# Fitting a nanobody to a Flavobacterium DUF4352 protein

How can one binder cover both a largely hydrophobic helix and the polar, partly charged loops and strands beside it? This site on a DUF4352 domain-containing protein from Flavobacterium poses that problem for a nanobody and its three binding loops, CDR1, CDR2 and CDR3.

Target: MYNSVFFHTVLLFLGAISGQLSTQLQSDIATAKTTLNPQVLEIKKQITGGGTIDLIDATTNRIDGICSFDKNILQTGRAFVLDQISIGYAKDAATGKEGSLKYNIAAPAPLLNALFIINQNGREVLRMPVADLHNIAAGQNVNDQYTQLKSLCYLVDDKSITLQLKFAPGVVMDDTTDKHYVYLRLNGLQTSIKAS

Starting nanobody: QLQLVESGGGLVQAGGSMRLSCAASGTFDFLIMGWHRQAPGKQRELVAKIIVGKPFYDDSVKGRFTISRDNTKNTVYLQMNSLKVEDTAVYYCAAVLSINPRYRYWGQGTQVTVSS

The predicted pose of the binder on its target:
Amino acid sequence: MYNSVFFHTVLLFLGAISGQLSTQLQSDIATAKTTLNPQVLEIKKQITGGGTIDLIDATTNRIDGICSFDKNILQTGRAFVLDQISIGYAKDAATGKEGSLKYNIAAPAPLLNALFIINQNGREVLRMPVADLHNIAAGQNVNDQYTQLKSLCYLVDDKSITLQLKFAPGVVMDDTTDKHYVYLRLNGLQTSIKAS
Amino acid sequence: QLQLVESGGGLVQAGGSMRLSCAASGTFDFLIMGWHRQAPGKQRELVAKIIVGKPFYDDSVKGRFTISRDNTKNTVYLQMNSLKVEDTAVYYCAAVLSINPRYRYWGQGTQVTVSS
Repeated sequence: MYNSVFFHTVLLFLGAISGQLSTQLQSDIATAKTTLNPQVLEIKKQITGGGTIDLIDATTNRIDGICSFDKNILQTGRAFVLDQISIGYAKDAATGKEGSLKYNIAAPAPLLNALFIINQNGREVLRMPVADLHNIAAGQNVNDQYTQLKSLCYLVDDKSITLQLKFAPGVVMDDTTDKHYVYLRLNGLQTSIKAS
Repeated sequence: QLQLVESGGGLVQAGGSMRLSCAASGTFDFLIMGWHRQAPGKQRELVAKIIVGKPFYDDSVKGRFTISRDNTKNTVYLQMNSLKVEDTAVYYCAAVLSINPRYRYWGQGTQVTVSS
């Protein structure tokens, strides 16, 4: 169920930026060996209450229902183009609850005032306040939680990605008894190799 | 409110040339600007587009048509050379905004008729 305008737009966009993609993916696009699939890249993560927090790194493991990233790289042939982002929040008394929380409560002010920052290989992909990505209201559908970006963002394959929450200097979350959890969703289209 | 206004269509003999223009209202940031066409009884089809400063053409027009964009005027042009009778169609300007990549805006269309 892709929107046909979006699919076509992303396909052309990838062609236009193909020089930034892996050599293999460039060849696959040029020879019509790729397809685009709707994909949500997601991370559910317990976070500390301040500072600069990396949501993924070289030790990150893919876990279905929790984290779409294996390490901090998209595999060769798996570039991703996104136009929507959501950041959800949950808290719980216990650690290890990433997969069982609803992420449907209002984030505390320190987190809302933090920046969400995406970098890849020296390119700043995005820098936005968490408040602009945290859309929560009782009774709304999950799809209403996405923020529509002002431009397409893209993550190339085979290059390191940083996904960061950056709290203001000296700012920490007040609640130190509960564990804090964030739910990042990147909504877009991901490349894959067509079945031969 | 985005409006796309085409101009430059009309009647031309086969082998001739014609230039279409499409002016966009306002100061929007466009991800894609381009041209589609629709011949009688056929589906609307892509002719040419510009995205990220790069032109793309349908195979049927490569080498004959040139798309260009004047970002200072929010205008896209289609220079059509070596026109053929099968190029006869209503030509539509199309645009996709950077802020709304899931929606394509259309102009009203301009008729191009190529006589033999």

All structures and outcomes here are computed predictions, with no experimental confirmation. Each variant is compared with the parent, the best design so far. Numbering runs sequentially along each chain and follows no antibody scheme.

## 1. I32N and R102H

Problem: Should I prioritize I32N with R102H when choosing which binders to make?

Solution: No, predicted binding falls, so the parent stays. The binder's I32 in CDR1 rests against target T9. Its R102 in CDR3 meets target F6, forms a salt bridge with D83 and makes a backbone hydrogen bond to N3. Histidine, shorter and mostly neutral, probably cannot keep that bridge. However, the variant has no reliable modelled position, and either substitution could be responsible.

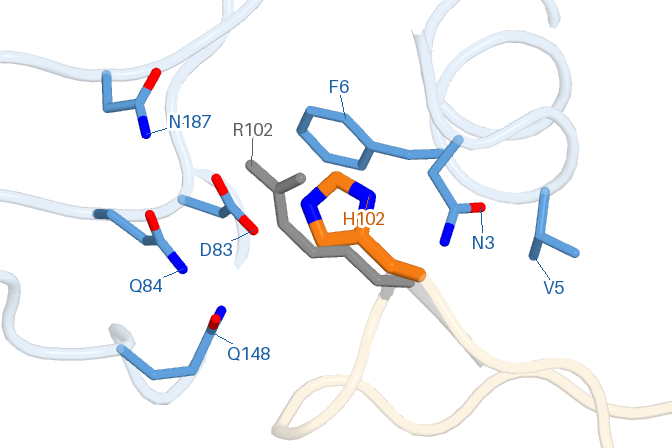
R102H, overlaid on the parent's pose, with the old side chain gray, the new one orange and target residues, including N3, F6 and D83, blue. Only one of the repeated predictions is pictured each time, with dashes for its possible hydrogen bonds; only those that persist from model to model count as bonds in the text.

## 2. S98N and I99E

Problem: Gain, loss or no change from S98N with I99E?

Solution: A predicted gain, and both CDR3 substitutions are carried forward. N98 lies against target S151, as serine did. I99 leaned on target K150, whereas E99 only grazes Q148, L149 and K150. An acid may suit the lysine's surroundings, but no salt bridge appears, and neither substitution can take the credit alone.

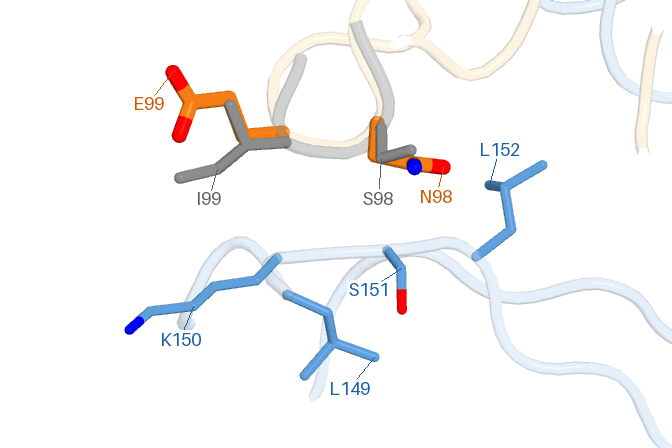
S98N and I99E beside target L149, K150, S151 and L152.

## 3. L31K

Problem: With L31K, is binding to the target tightened or loosened?

Solution: Greatly loosened, according to the prediction. L31 in CDR1 sits against target L152, and the lysine variant cannot be placed with confidence. Putting a charge against that nonpolar side chain is likely costly.

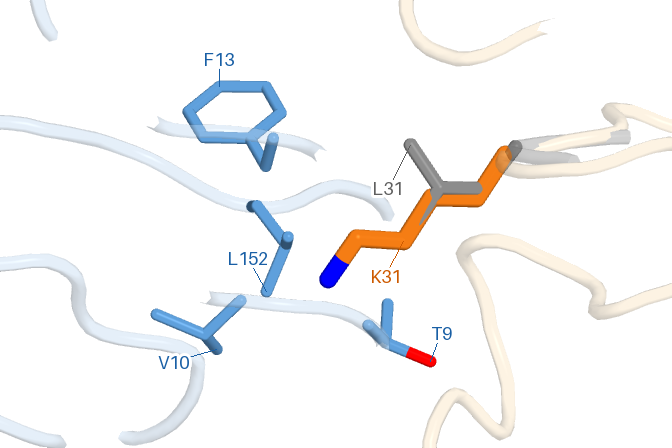
L31K, overlaid on the parent's pose, near target T9, F13 and L152.

## 4. I51V

Problem: In what direction, if any, would I51V move binding?

Solution: Steeply downward, as modelled. I51 in CDR2 contacts L12 and F13 on the target helix, while the variant's contacts are uncertain. Valine is also hydrophobic and branched but is one carbon smaller, which suggests that isoleucine's extra reach matters.

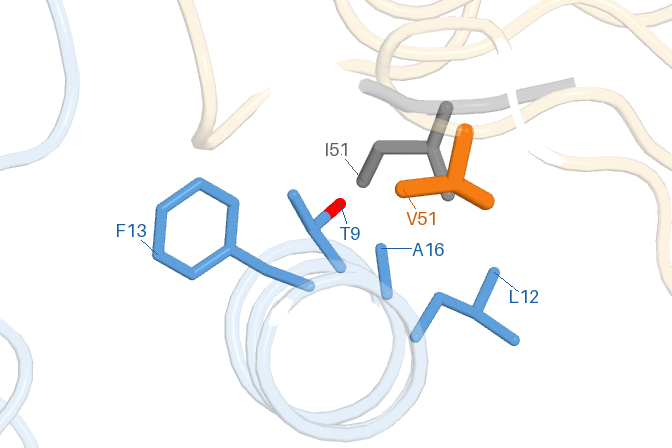
I51V with target T9, L12, F13 and A16.

## 5. V52L

Problem: True or false: V52L makes the nanobody a weaker binder.

Solution: False, it is predicted to bind more strongly, and L52 joins the parent. Both side chains at this CDR2 position touch target F13 and A16. The longer leucine may cover that nonpolar patch more fully, although the binder's F56 loses its own contact with A16.

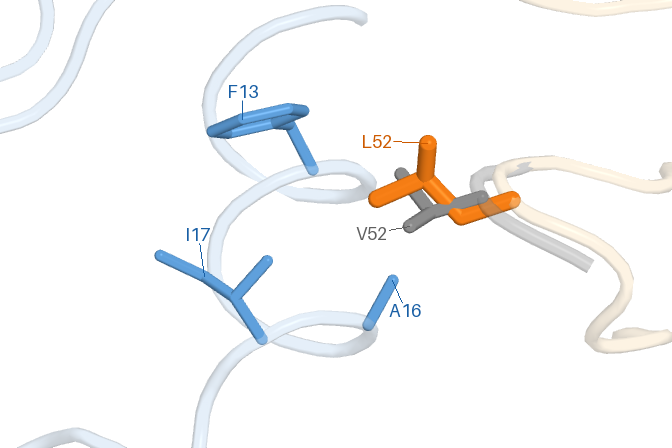
V52L with target F13, A16 and I17.

## 6. F56M

Problem: Should I move F56M up my list of binders to make?

Solution: There is no particular reason to; computed binding is about the same, and F56 stays. Either residue at this CDR2 position lies against target L12. A flexible nonpolar chain apparently serves about as well as an aromatic ring here.

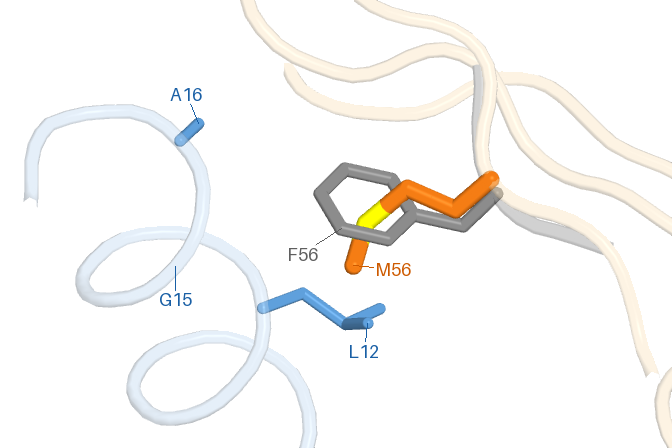
F56M with target L12, G15 and A16.

## 7. F56Y and N98Y

Problem: Gain, loss or no change from F56Y with N98Y?

Solution: A large predicted loss. The parent's F56 meets target L12 and its N98 meets target S151, but the variant has no dependable bound arrangement. One substitution adds a hydroxyl near a hydrophobic contact, and the other adds a bulky ring beside a loop. This variant alone cannot separate their effects.

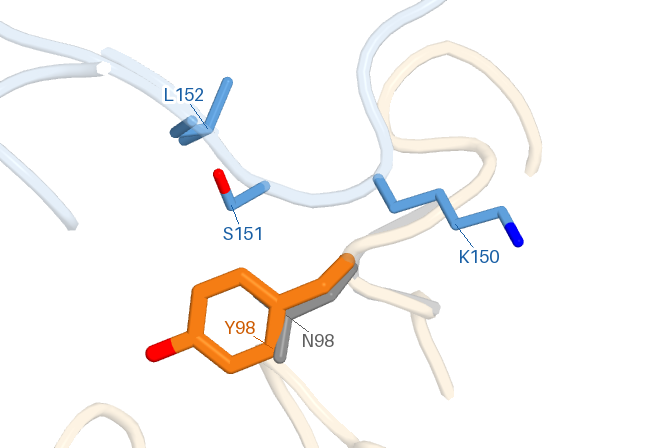
N98Y from the double substitution, with target K150, S151 and L152.

## 8. P101D

Problem: Does P101D tighten or loosen binding?

Solution: It is predicted to loosen binding sharply. P101 in CDR3 nestles among target F6, D83 and L152, whereas the aspartate's placement is unresolved. An acid here would probably repel D83 and sit poorly between the hydrophobic residues. Losing proline's rigidity may also unsettle the loop.

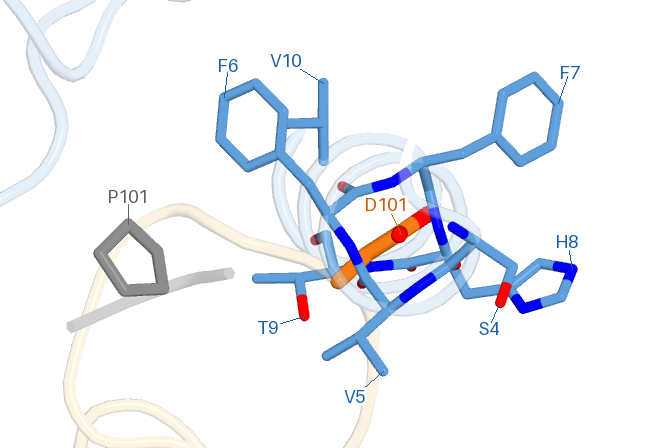
P101D, overlaid on the parent's pose, near target V5, F6 and T9.

## 9. N98D

Problem: Which way, if any, would N98D move binding?

Solution: Far downward, by the prediction. The parent's N98 touches target S151, and no trustworthy complex emerges with aspartate. The two side chains are nearly the same shape, so the likely cause is the added charge next to the binder's E99, or the loss of the amide's hydrogen-bond donor.

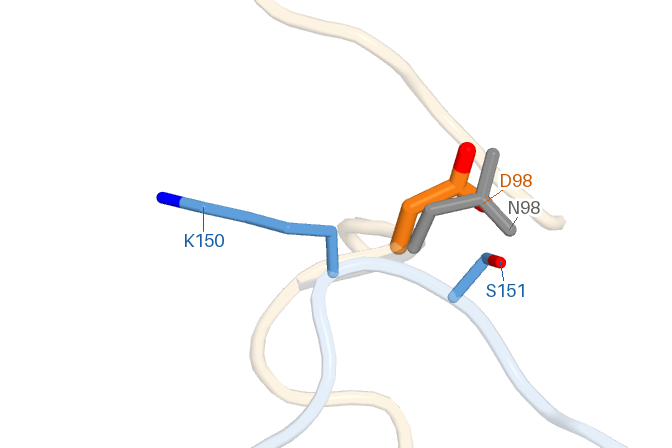
N98D, overlaid on the parent's pose, beside target K150 and S151.

## 10. N98Y

Problem: True or false: N98Y on its own weakens binding.

Solution: True, modelled binding becomes much weaker. Y98 still meets target S151, but the binder's E99 loses its backbone-to-backbone hydrogen bond with target K150. Elsewhere, binder F56 regains target A16 and binder R102 gains a hydrogen bond to the backbone of target M1, evidently without compensating. The ring may push the two loops out of alignment. N98Y could therefore account for the loss in variant 7, leaving the effect of F56Y unknown.

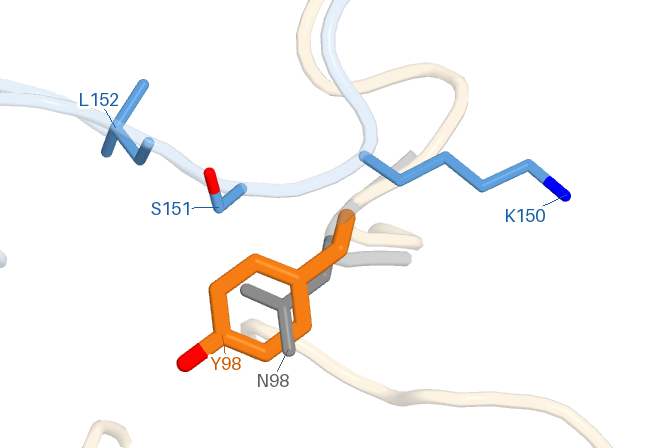
N98Y alone, with target K150, S151 and L152.

## 11. L31I

Problem: Should I give L31I priority?

Solution: No, expected binding drops. In this parent L31 contacts target L152, while I31 reaches both T9 and L152, so the contacts do not explain the decline. Branching closer to the backbone may fit less comfortably.

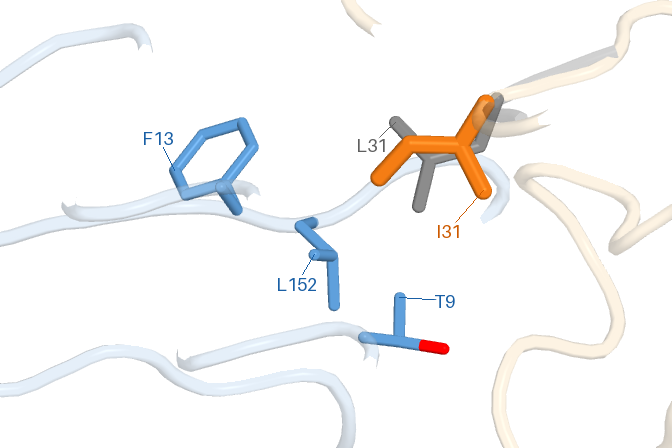
L31I with target T9, F13 and L152.

## 12. R104M

Problem: Gain, loss or no change from R104M?

Solution: A computed gain, and M104 enters the parent. Both residues at this CDR3 position contact V5 on the target helix, but methionine plausibly suits valine better because it brings no charge. Elsewhere, binder K49 gains a hydrogen bond to target H8, and binder F56 adds contacts with target G15 and A16. Part of the benefit may thus come from better seating along the helix.

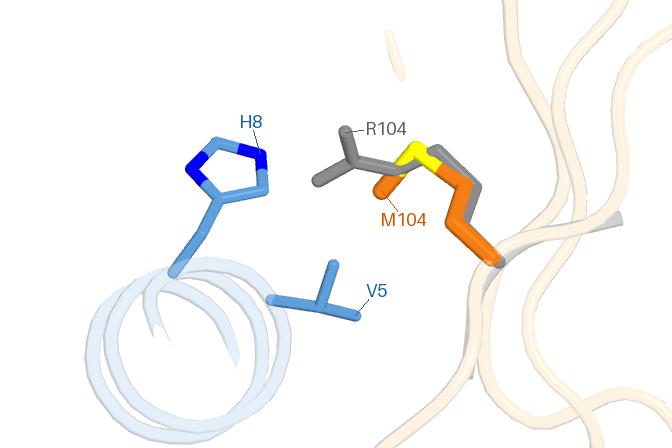
R104M with target V5 and H8.

## 13. L52G

Problem: With L52G, is binding tightened or loosened?

Solution: Loosened a great deal, in the prediction. The binder's L52 covers target F13 and A16, and the glycine variant finds no convincing position on the target. Removing the side chain presumably leaves that patch bare and makes CDR2 more flexible.

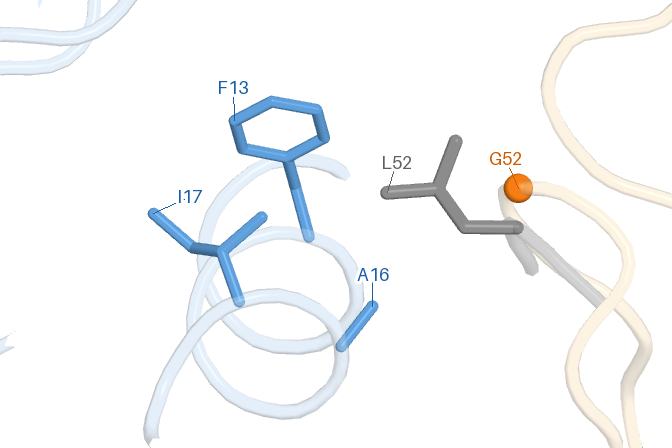
L52G with target F13, A16 and I17.

## 14. L52Y

Problem: In what direction, if any, would L52Y move binding?

Solution: Downward, as computed. Tyrosine keeps leucine's contacts with target F13 and A16, and binder I32 now reaches target L12. However, binder K49 loses its hydrogen bond to target H8, and binder F56 leaves target G15 and A16. The larger ring seems to fit at its neighbours' expense.

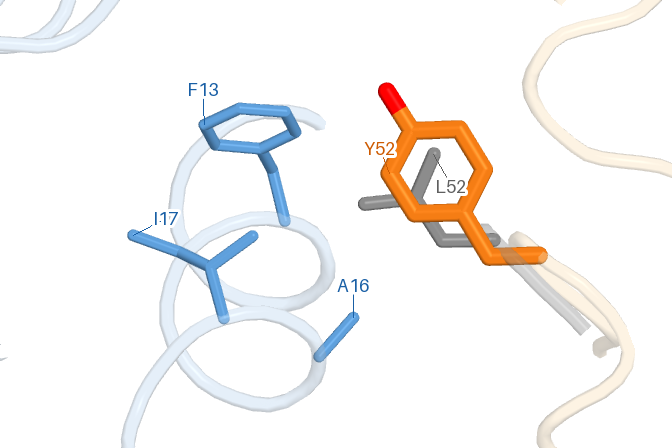
L52Y with target F13, A16 and I17.

## 15. N98I

Problem: True or false: N98I makes the nanobody a weaker binder.

Solution: True, it is predicted to be far weaker, and the parent stays. N98 rests against target S151, while the isoleucine variant's contacts cannot be assigned reliably. Together with the aspartate and tyrosine results, this suggests that the position needs a compact, polar, uncharged side chain.

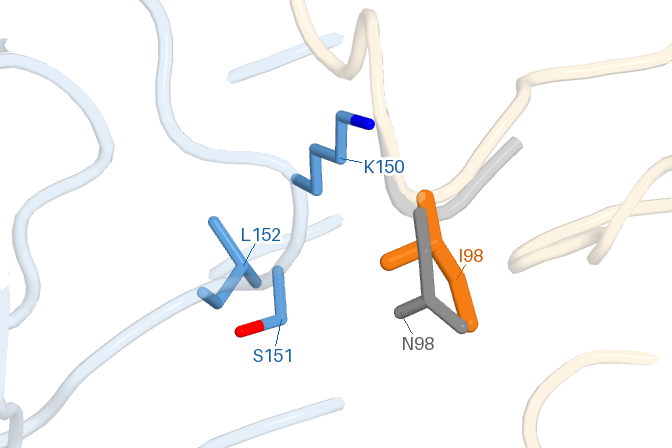
N98I with target K150, S151 and L152.

## What does this target want from a binder?

The best design overall is variant 12, which carries V52L, S98N, I99E and R104M. It is predicted to bind far better than the start, with a confidently modelled interface.

Final nanobody: QLQLVESGGGLVQAGGSMRLSCAASGTFDFLIMGWHRQAPGKQRELVAKIILGKPFYDDSVKGRFTISRDNTKNTVYLQMNSLKVEDTAVYYCAAVLNENPRYMYWGQGTQVTVSS

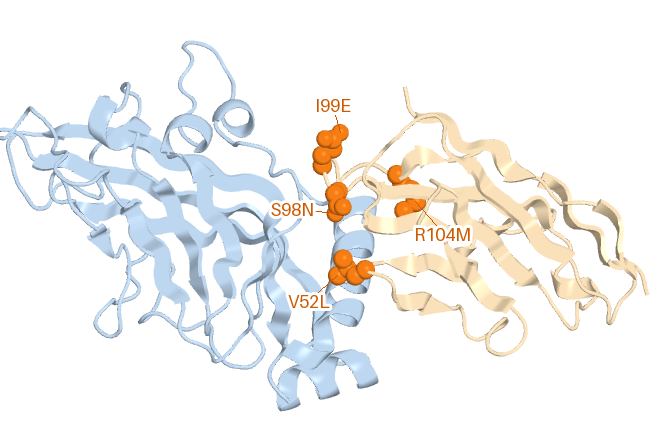
The whole final complex, with the target pale blue, the binder pale orange and the side chains that differ from the start as orange spheres.

Along the target helix and at nearby L152, the predictions favor nonpolar side chains of closely matched size. These are binder L31 against target T9 and L152, I51 against L12 and F13, L52 against F13 and A16, and M104 against V5. Binder position 56 accepts phenylalanine or methionine. The binder's K49 and K54 add hydrogen bonds to target H8 and the A16 backbone, though no variant tests them.

In CDR3, the predictions favor proline at 101 and a small neutral polar residue at 98, with N98 and E99 as the preferred pair. The binder's E99 makes a backbone hydrogen bond with target K150. Its R102 keeps a salt bridge to target D83, whose separate worth is untested.

The predictions argue against lysine or isoleucine at 31, shortening 51, glycine or tyrosine at 52, acids at 98 or 101, bulky or hydrophobic residues at 98, and the combination of I32N with R102H.